A leucine at the start of a loop, just past a strand, marks this site on the target, a bacterial DUF5619 domain-containing protein. The loop runs from hydrophobic residues into acidic ones, and a nearby helix carries both kinds of charge.

Target sequence: MTTCPVLTREMLPEPVDLLLADEALDFSRAKKAAEQRARELCTEPMLLAWHDRAAGRSSPDIVCCREDLPSWLAYGLSRGGDLIIDINDEAFVFVYRRV

The binder is a nanobody (VHH), with this starting sequence: EVQVVESGGGLVQPGGSLRLSCAASGFSLGGRNIFVAWYRQAPGNQHERVAIIFDNGNTIYRDSVKGRFTISRDNAKNTGYLQMNSLKSEDTAVYYCATFRVRGPVGTIVRSYWGQGTQVTVSS

A model of the two together, with the target as the first chain:
Amino acid sequence: MTTCPVLTREMLPEPVDLLLADEALDFSRAKKAAEQRARELCTEPMLLAWHDRAAGRSSPDIVCCREDLPSWLAYGLSRGGDLIIDINDEAFVFVYRRV
Amino acid sequence: EVQVVESGGGLVQPGGSLRLSCAASGFSLGGRNIFVAWYRQAPGNQHERVAIIFDNGNTIYRDSVKGRFTISRDNAKNTGYLQMNSLKSEDTAVYYCATFRVRGPVGTIVRSYWGQGTQVTVSS
């Protein structure tokens, strides 16, 4: 089992950036903002994966990692994720598939 | 017409300090929905955000600079600042001032203005 790589911005294909002025932004508010933005960009965004850097949590929570991408990101991209919402300098990242 | 220009970079020893300035023209830096950020880029790397100050005064820092860097702005001078203390060799980069005009409750970026950068070199 290899150590998961740390997320960097260069790993994200064409991310859509959001800047939220909430210094204590929690996951619930970040997810709501990401979903709101995603619905402005497509009719039925399907959430595939996400990452919460401060909490050290991600979904899906996959133990096995690729050497080049975090497992949650590799999963989301492999399932057709093509809409990446990046909040506050990768504090939260959400991977959607446009439907 | 709209421009941001950085200054204040230079060569400094580890542990030293620099203050970067970001002079804005053609718009008010203290305007509503205007955010100011500092990015940096070392050779071979992508831009990374080091600090951002929001229109309400809240700030967010990259973890690697927390406690060492302070972002601020002076609306009377239409100038943003990045005070960099306890500098390390890892802080060596070209530093860019970026300003963002945003809209809506989720902070959608509708326009950005970037300076041309100022070199910061931390070396013994």

All structures and binding effects described here are computed, not measured. Numbering is sequential along each chain and follows no antibody scheme. Each variant is made from, and compared with, the best design so far, called the template.

The first variant carries F54M in the binder's CDR2, where the phenylalanine's partners are unknown because the starting design cannot be placed reliably on the target. Predicted binding goes down. The variant's placement is also uncertain, so no contact explains the loss.

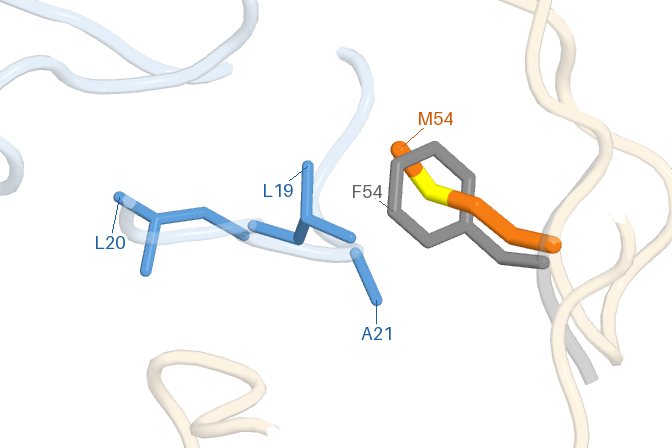
F54M, with the old side chain in gray, the new one in orange, and target residues L19, L20 and A21 in blue. Each close-up shows one of several predicted models, with close polar atoms joined by dashes; the discussion ignores those that don't recur across predictions.

I52V shortens another CDR2 side chain whose contacts are unresolved. The predicted effect is weaker binding. Valine is a carbon smaller, but without a dependable complex the cause stays open.

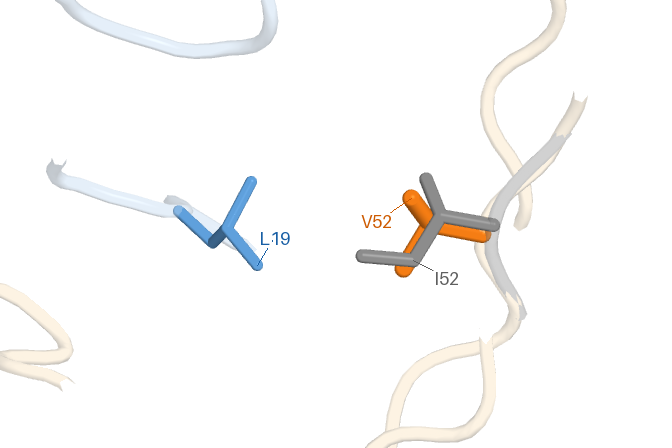
I52V beside target residue L19.

P105Y replaces a CDR3 proline, likewise without known partners, with a large aromatic residue. The modelled hold on the target is looser. No reliable structure shows why, and the starting design remains the template.

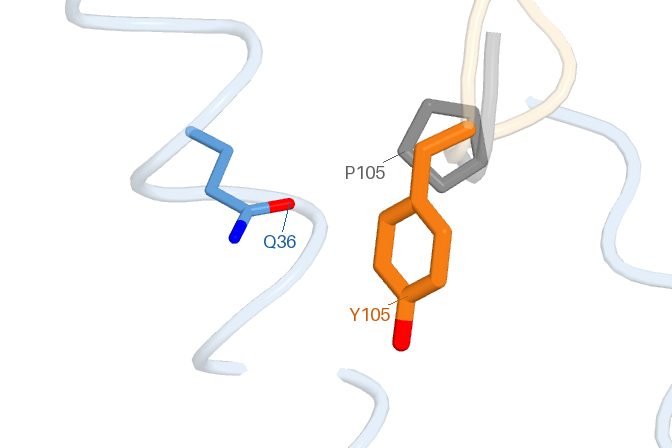
P105Y with target residue Q36.

N58M exchanges a short polar CDR2 side chain, its contacts undefined, for a longer nonpolar one. Predicted binding goes up sharply, and this variant becomes the template. The complex is now well defined, with M58 lying against target D22 and E23. Flexible methionine probably fits along the carbon portions of these acidic residues and helps settle the binder on the loop.

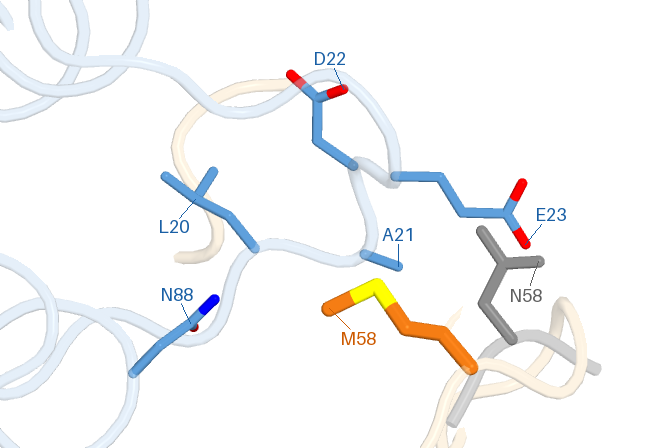
N58M among target residues L20, A21, D22, E23 and N88.

G107F adds a side chain to a CDR3 glycine whose backbone hydrogen-bonds to the backbone of target L19. The expected effect is much weaker binding. The ring meets target L20 and A21, but the hydrogen bond disappears. Binder F35 also loses L19, binder Q46 loses E10, and binder R49 trades its packing against D89 for contact with L19. Glycine seems to allow a close approach of the backbones that a bulky residue prevents.

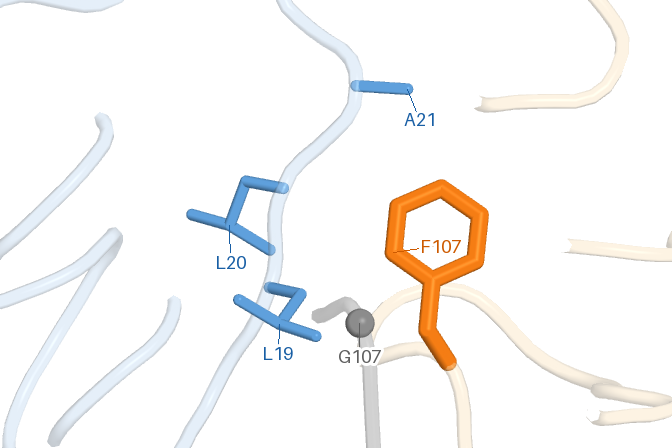
G107F beside target residues L19, L20 and A21.

M58Y puts an aromatic ring where methionine touches target D22 and E23. The computed hold is looser, so M58 stays. Tyrosine keeps E23 but loses D22, which suggests that a rigid ring follows this loop less well than a flexible chain.

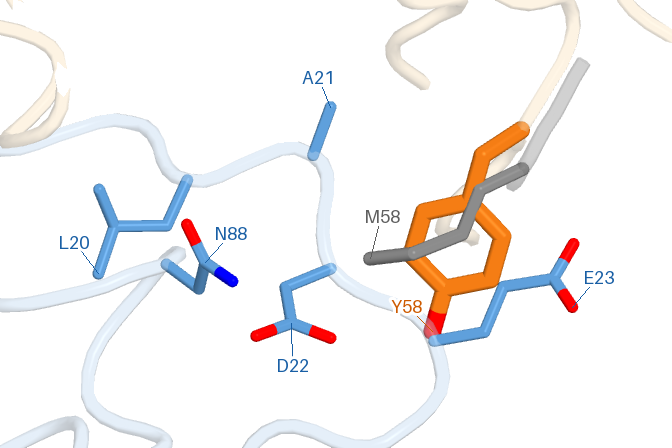
M58Y with target residues L20, A21, D22, E23 and N88.

F54I alters a phenylalanine that, in this template, rests against target L19, L20 and A21. Predicted binding drops steeply. The binder no longer has a dependable position, perhaps because isoleucine, shorter and branched near the backbone, cannot cover the same hydrophobic stretch.

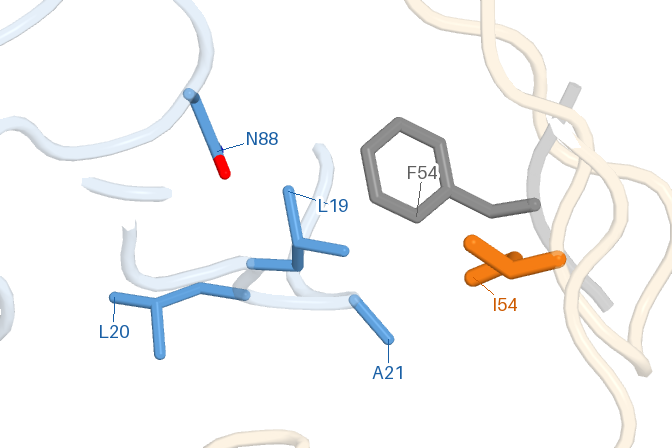
F54I with target residues L19, L20, A21 and N88.

F54Y adds a hydroxyl to that same ring over target L19, L20 and A21. Binding is expected to get much weaker, and the template keeps F54. Placement again becomes uncertain, so new contacts cannot be read. The hydroxyl may lack room or a hydrogen-bonding partner on this nonpolar patch.

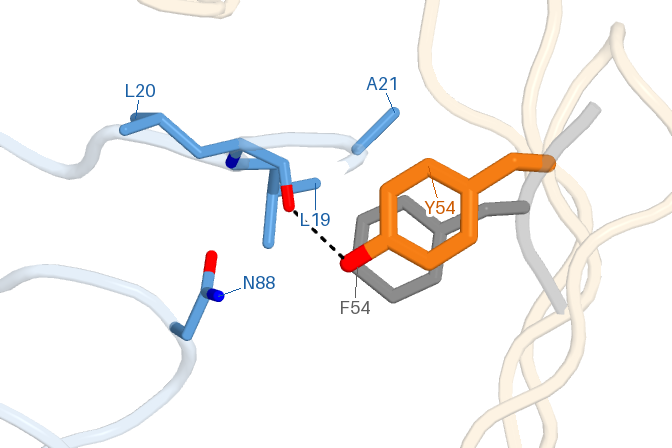
F54Y with target residues L19, L20, A21 and N88.

T108V swaps a hydroxyl for a methyl on a CDR3 residue that leans against R37 in the target's helix. The modelled hold is tighter, and the edit joins the template. Valine touches R37 as threonine does. Since the shapes are so similar, the gain plausibly comes from a more nonpolar surface against the arginine's carbon chain.

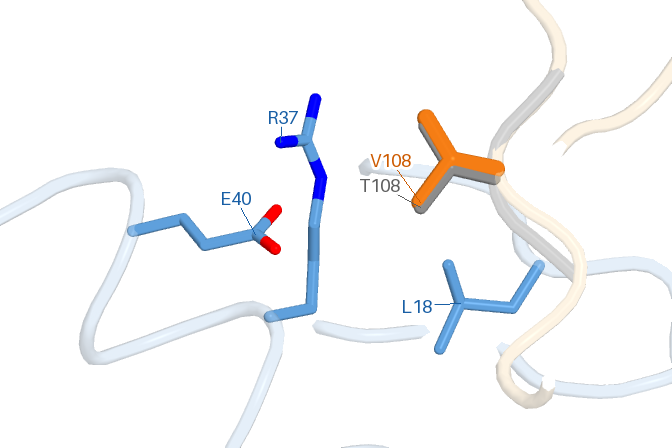
T108V near target residues L18, R37 and E40.

V106I lengthens a CDR3 side chain in contact with target A33 and Q36. Predicted binding goes up, and the edit is carried forward. Isoleucine retains those partners and also reaches R37, so its extra carbon probably fills space along the helix.

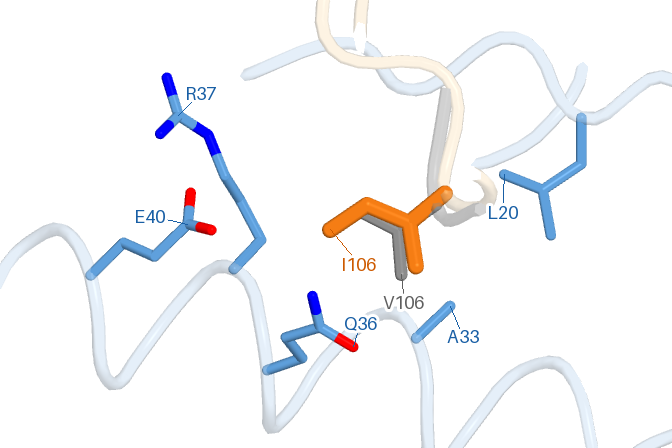
V106I among target residues L20, A33, Q36, R37 and E40.

N56P replaces a CDR2 asparagine that hydrogen-bonds to the backbone of target A21. The predicted effect is weaker binding. Proline makes no lasting contact with the target, binder I60 leaves N88, and binder R103 loses its salt bridge to E40. Binder Y39, Q46 and I106 pick up target D89, T8 and L18, respectively. Proline cannot donate a hydrogen bond and restricts the backbone, which may shift the interface at a cost these new contacts do not repay.

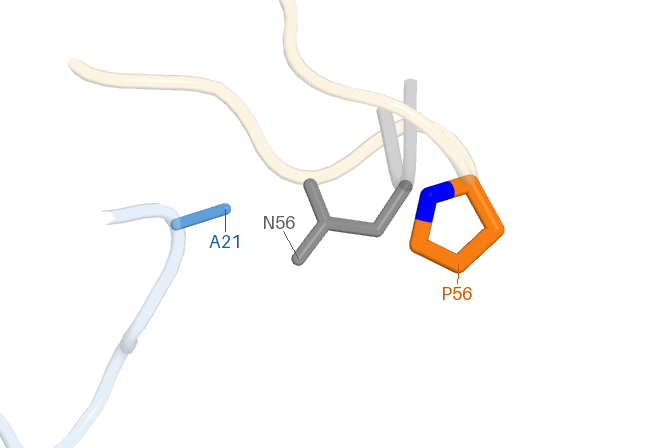
N56P beside target residue A21.

I60L moves the branch point of a CDR2 side chain that touches target N88. The computed hold is about the same, and the template keeps I60. Leucine also reaches N88, so this contact appears to accept either shape.

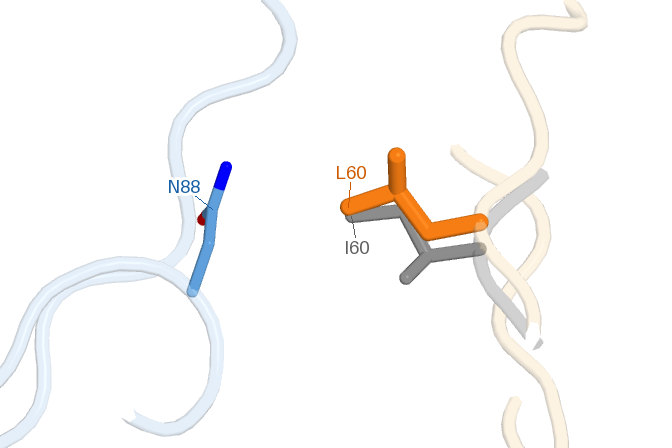
I60L beside target residue N88.

G107F is next made with I106 and V108 on either side, where the glycine still forms its backbone hydrogen bond to target L19. Predicted binding falls a long way. This time the complex cannot be modelled with confidence. The result again fits a need for close backbone approach at this position.

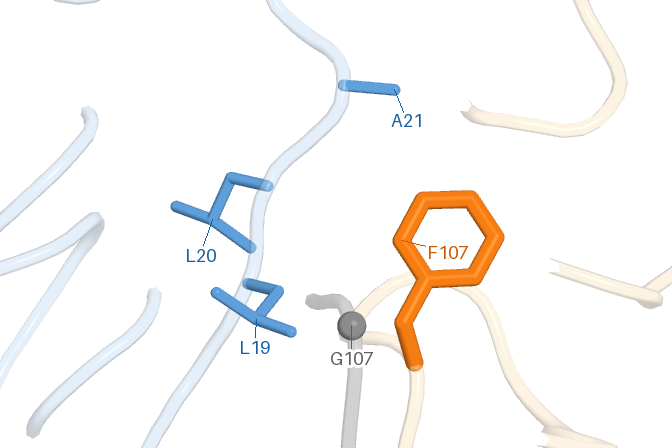
G107F with target residues L19, L20 and A21.

M58K brings a positive charge to the methionine's position, which now contacts target A21, D22 and E23. The expected effect is far weaker binding. Lysine only grazes A21 and forms no salt bridge with the acidic pair, while binder I60 loses N88 and binder R103 loses its bridge to E40. The charged tip may prefer water, giving up the packing that methionine supplies. Nearby acids do not guarantee that a basic residue will suit a position.

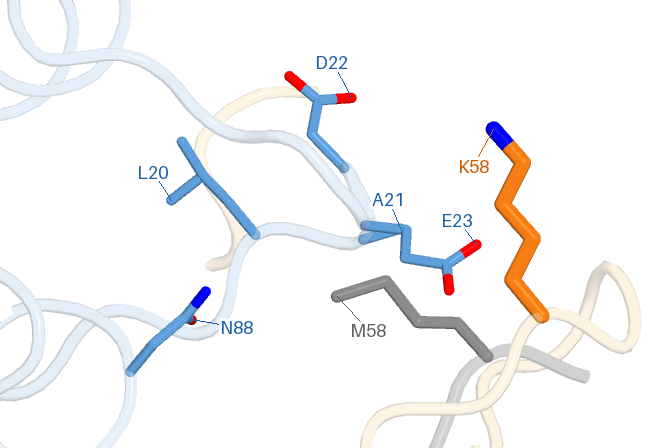
M58K among target residues L20, A21, D22, E23 and N88.

F54M and F100L are made together. In the template, F54 covers target L19, L20 and A21, while F100 in CDR3 touches L19. The modelled hold is tighter, and both edits enter the template.

M54 keeps the phenylalanine's partners, whereas L100 only brushes L19. Binder N56 gains packing against A21, while binder Q46, R49 and V108 lose packing against target E10, D89 and L18, respectively. The slimmer side chains may let the binder settle differently around the loop, but neither edit can take the credit. F100L is never tested alone, and F54M alone lowers predicted binding in the starting design.

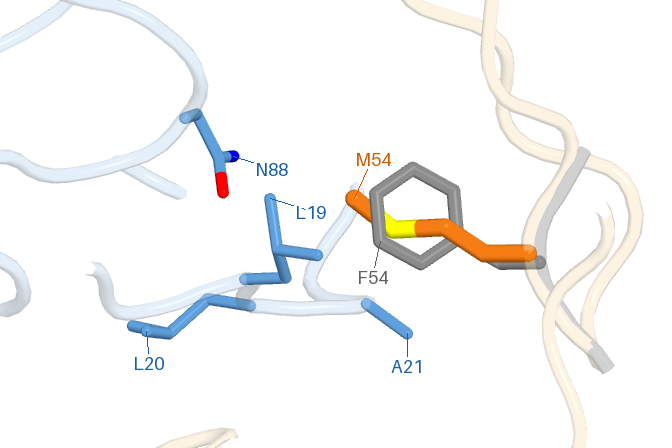
F54M with target residues L19, L20, A21 and N88.

F35Y adds a hydroxyl to a CDR1 ring that contacts target L19 and A21. Predicted binding stays about where it is, so F35 remains. Tyrosine still lies against L19 and gains a hydrogen bond to its backbone, but loses A21. The gain and loss may roughly cancel.

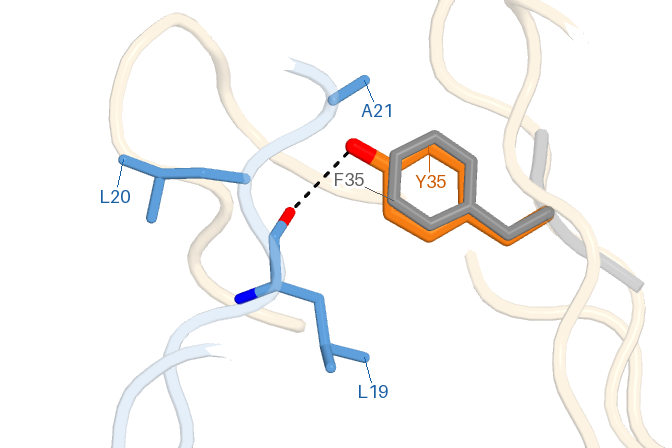
F35Y beside target residues L19, L20 and A21.

The best design overall carries F54M, N58M, F100L, V106I and T108V. It is predicted to bind far better than the start, with a confidently modelled interface.

Final sequence: EVQVVESGGGLVQPGGSLRLSCAASGFSLGGRNIFVAWYRQAPGNQHERVAIIMDNGMTIYRDSVKGRFTISRDNAKNTGYLQMNSLKSEDTAVYYCATLRVRGPIGVIVRSYWGQGTQVTVSS

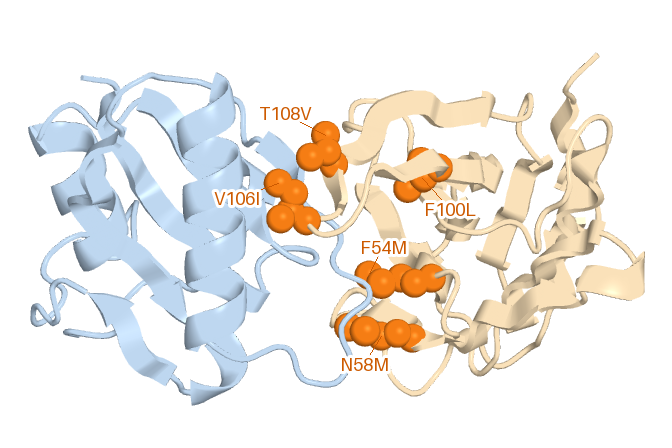
The whole final complex, with the target in pale blue, the binder in pale orange, and side chains that differ from the start as orange spheres.

The predictions favor a binder that surrounds target L19 with nonpolar side chains, here F35, I52, M54 and I109, and hydrogen-bonds to the loop's backbone through G107 and N56. Methionine at binder position 58, lying along target A21 to E23, does better than asparagine, tyrosine or lysine. Position 54 appears to need a hydrophobic side chain that spans target L19 to A21: phenylalanine, or methionine in the company of L100. Against the helix, the models prefer the aliphatic I106 and V108.

Around this core, the final model has salt bridges from binder R49, D63 and R103 to target D89, R53 and E40, respectively. No variant edits these residues, and R103 also sits near the like charge of target R37. Leucine at binder position 60 and tyrosine at 35 are tolerated without gain. The predictions argue against bulk at 107, proline at 56, an aromatic ring or positive charge at 58, and early branching or a ring hydroxyl at 54.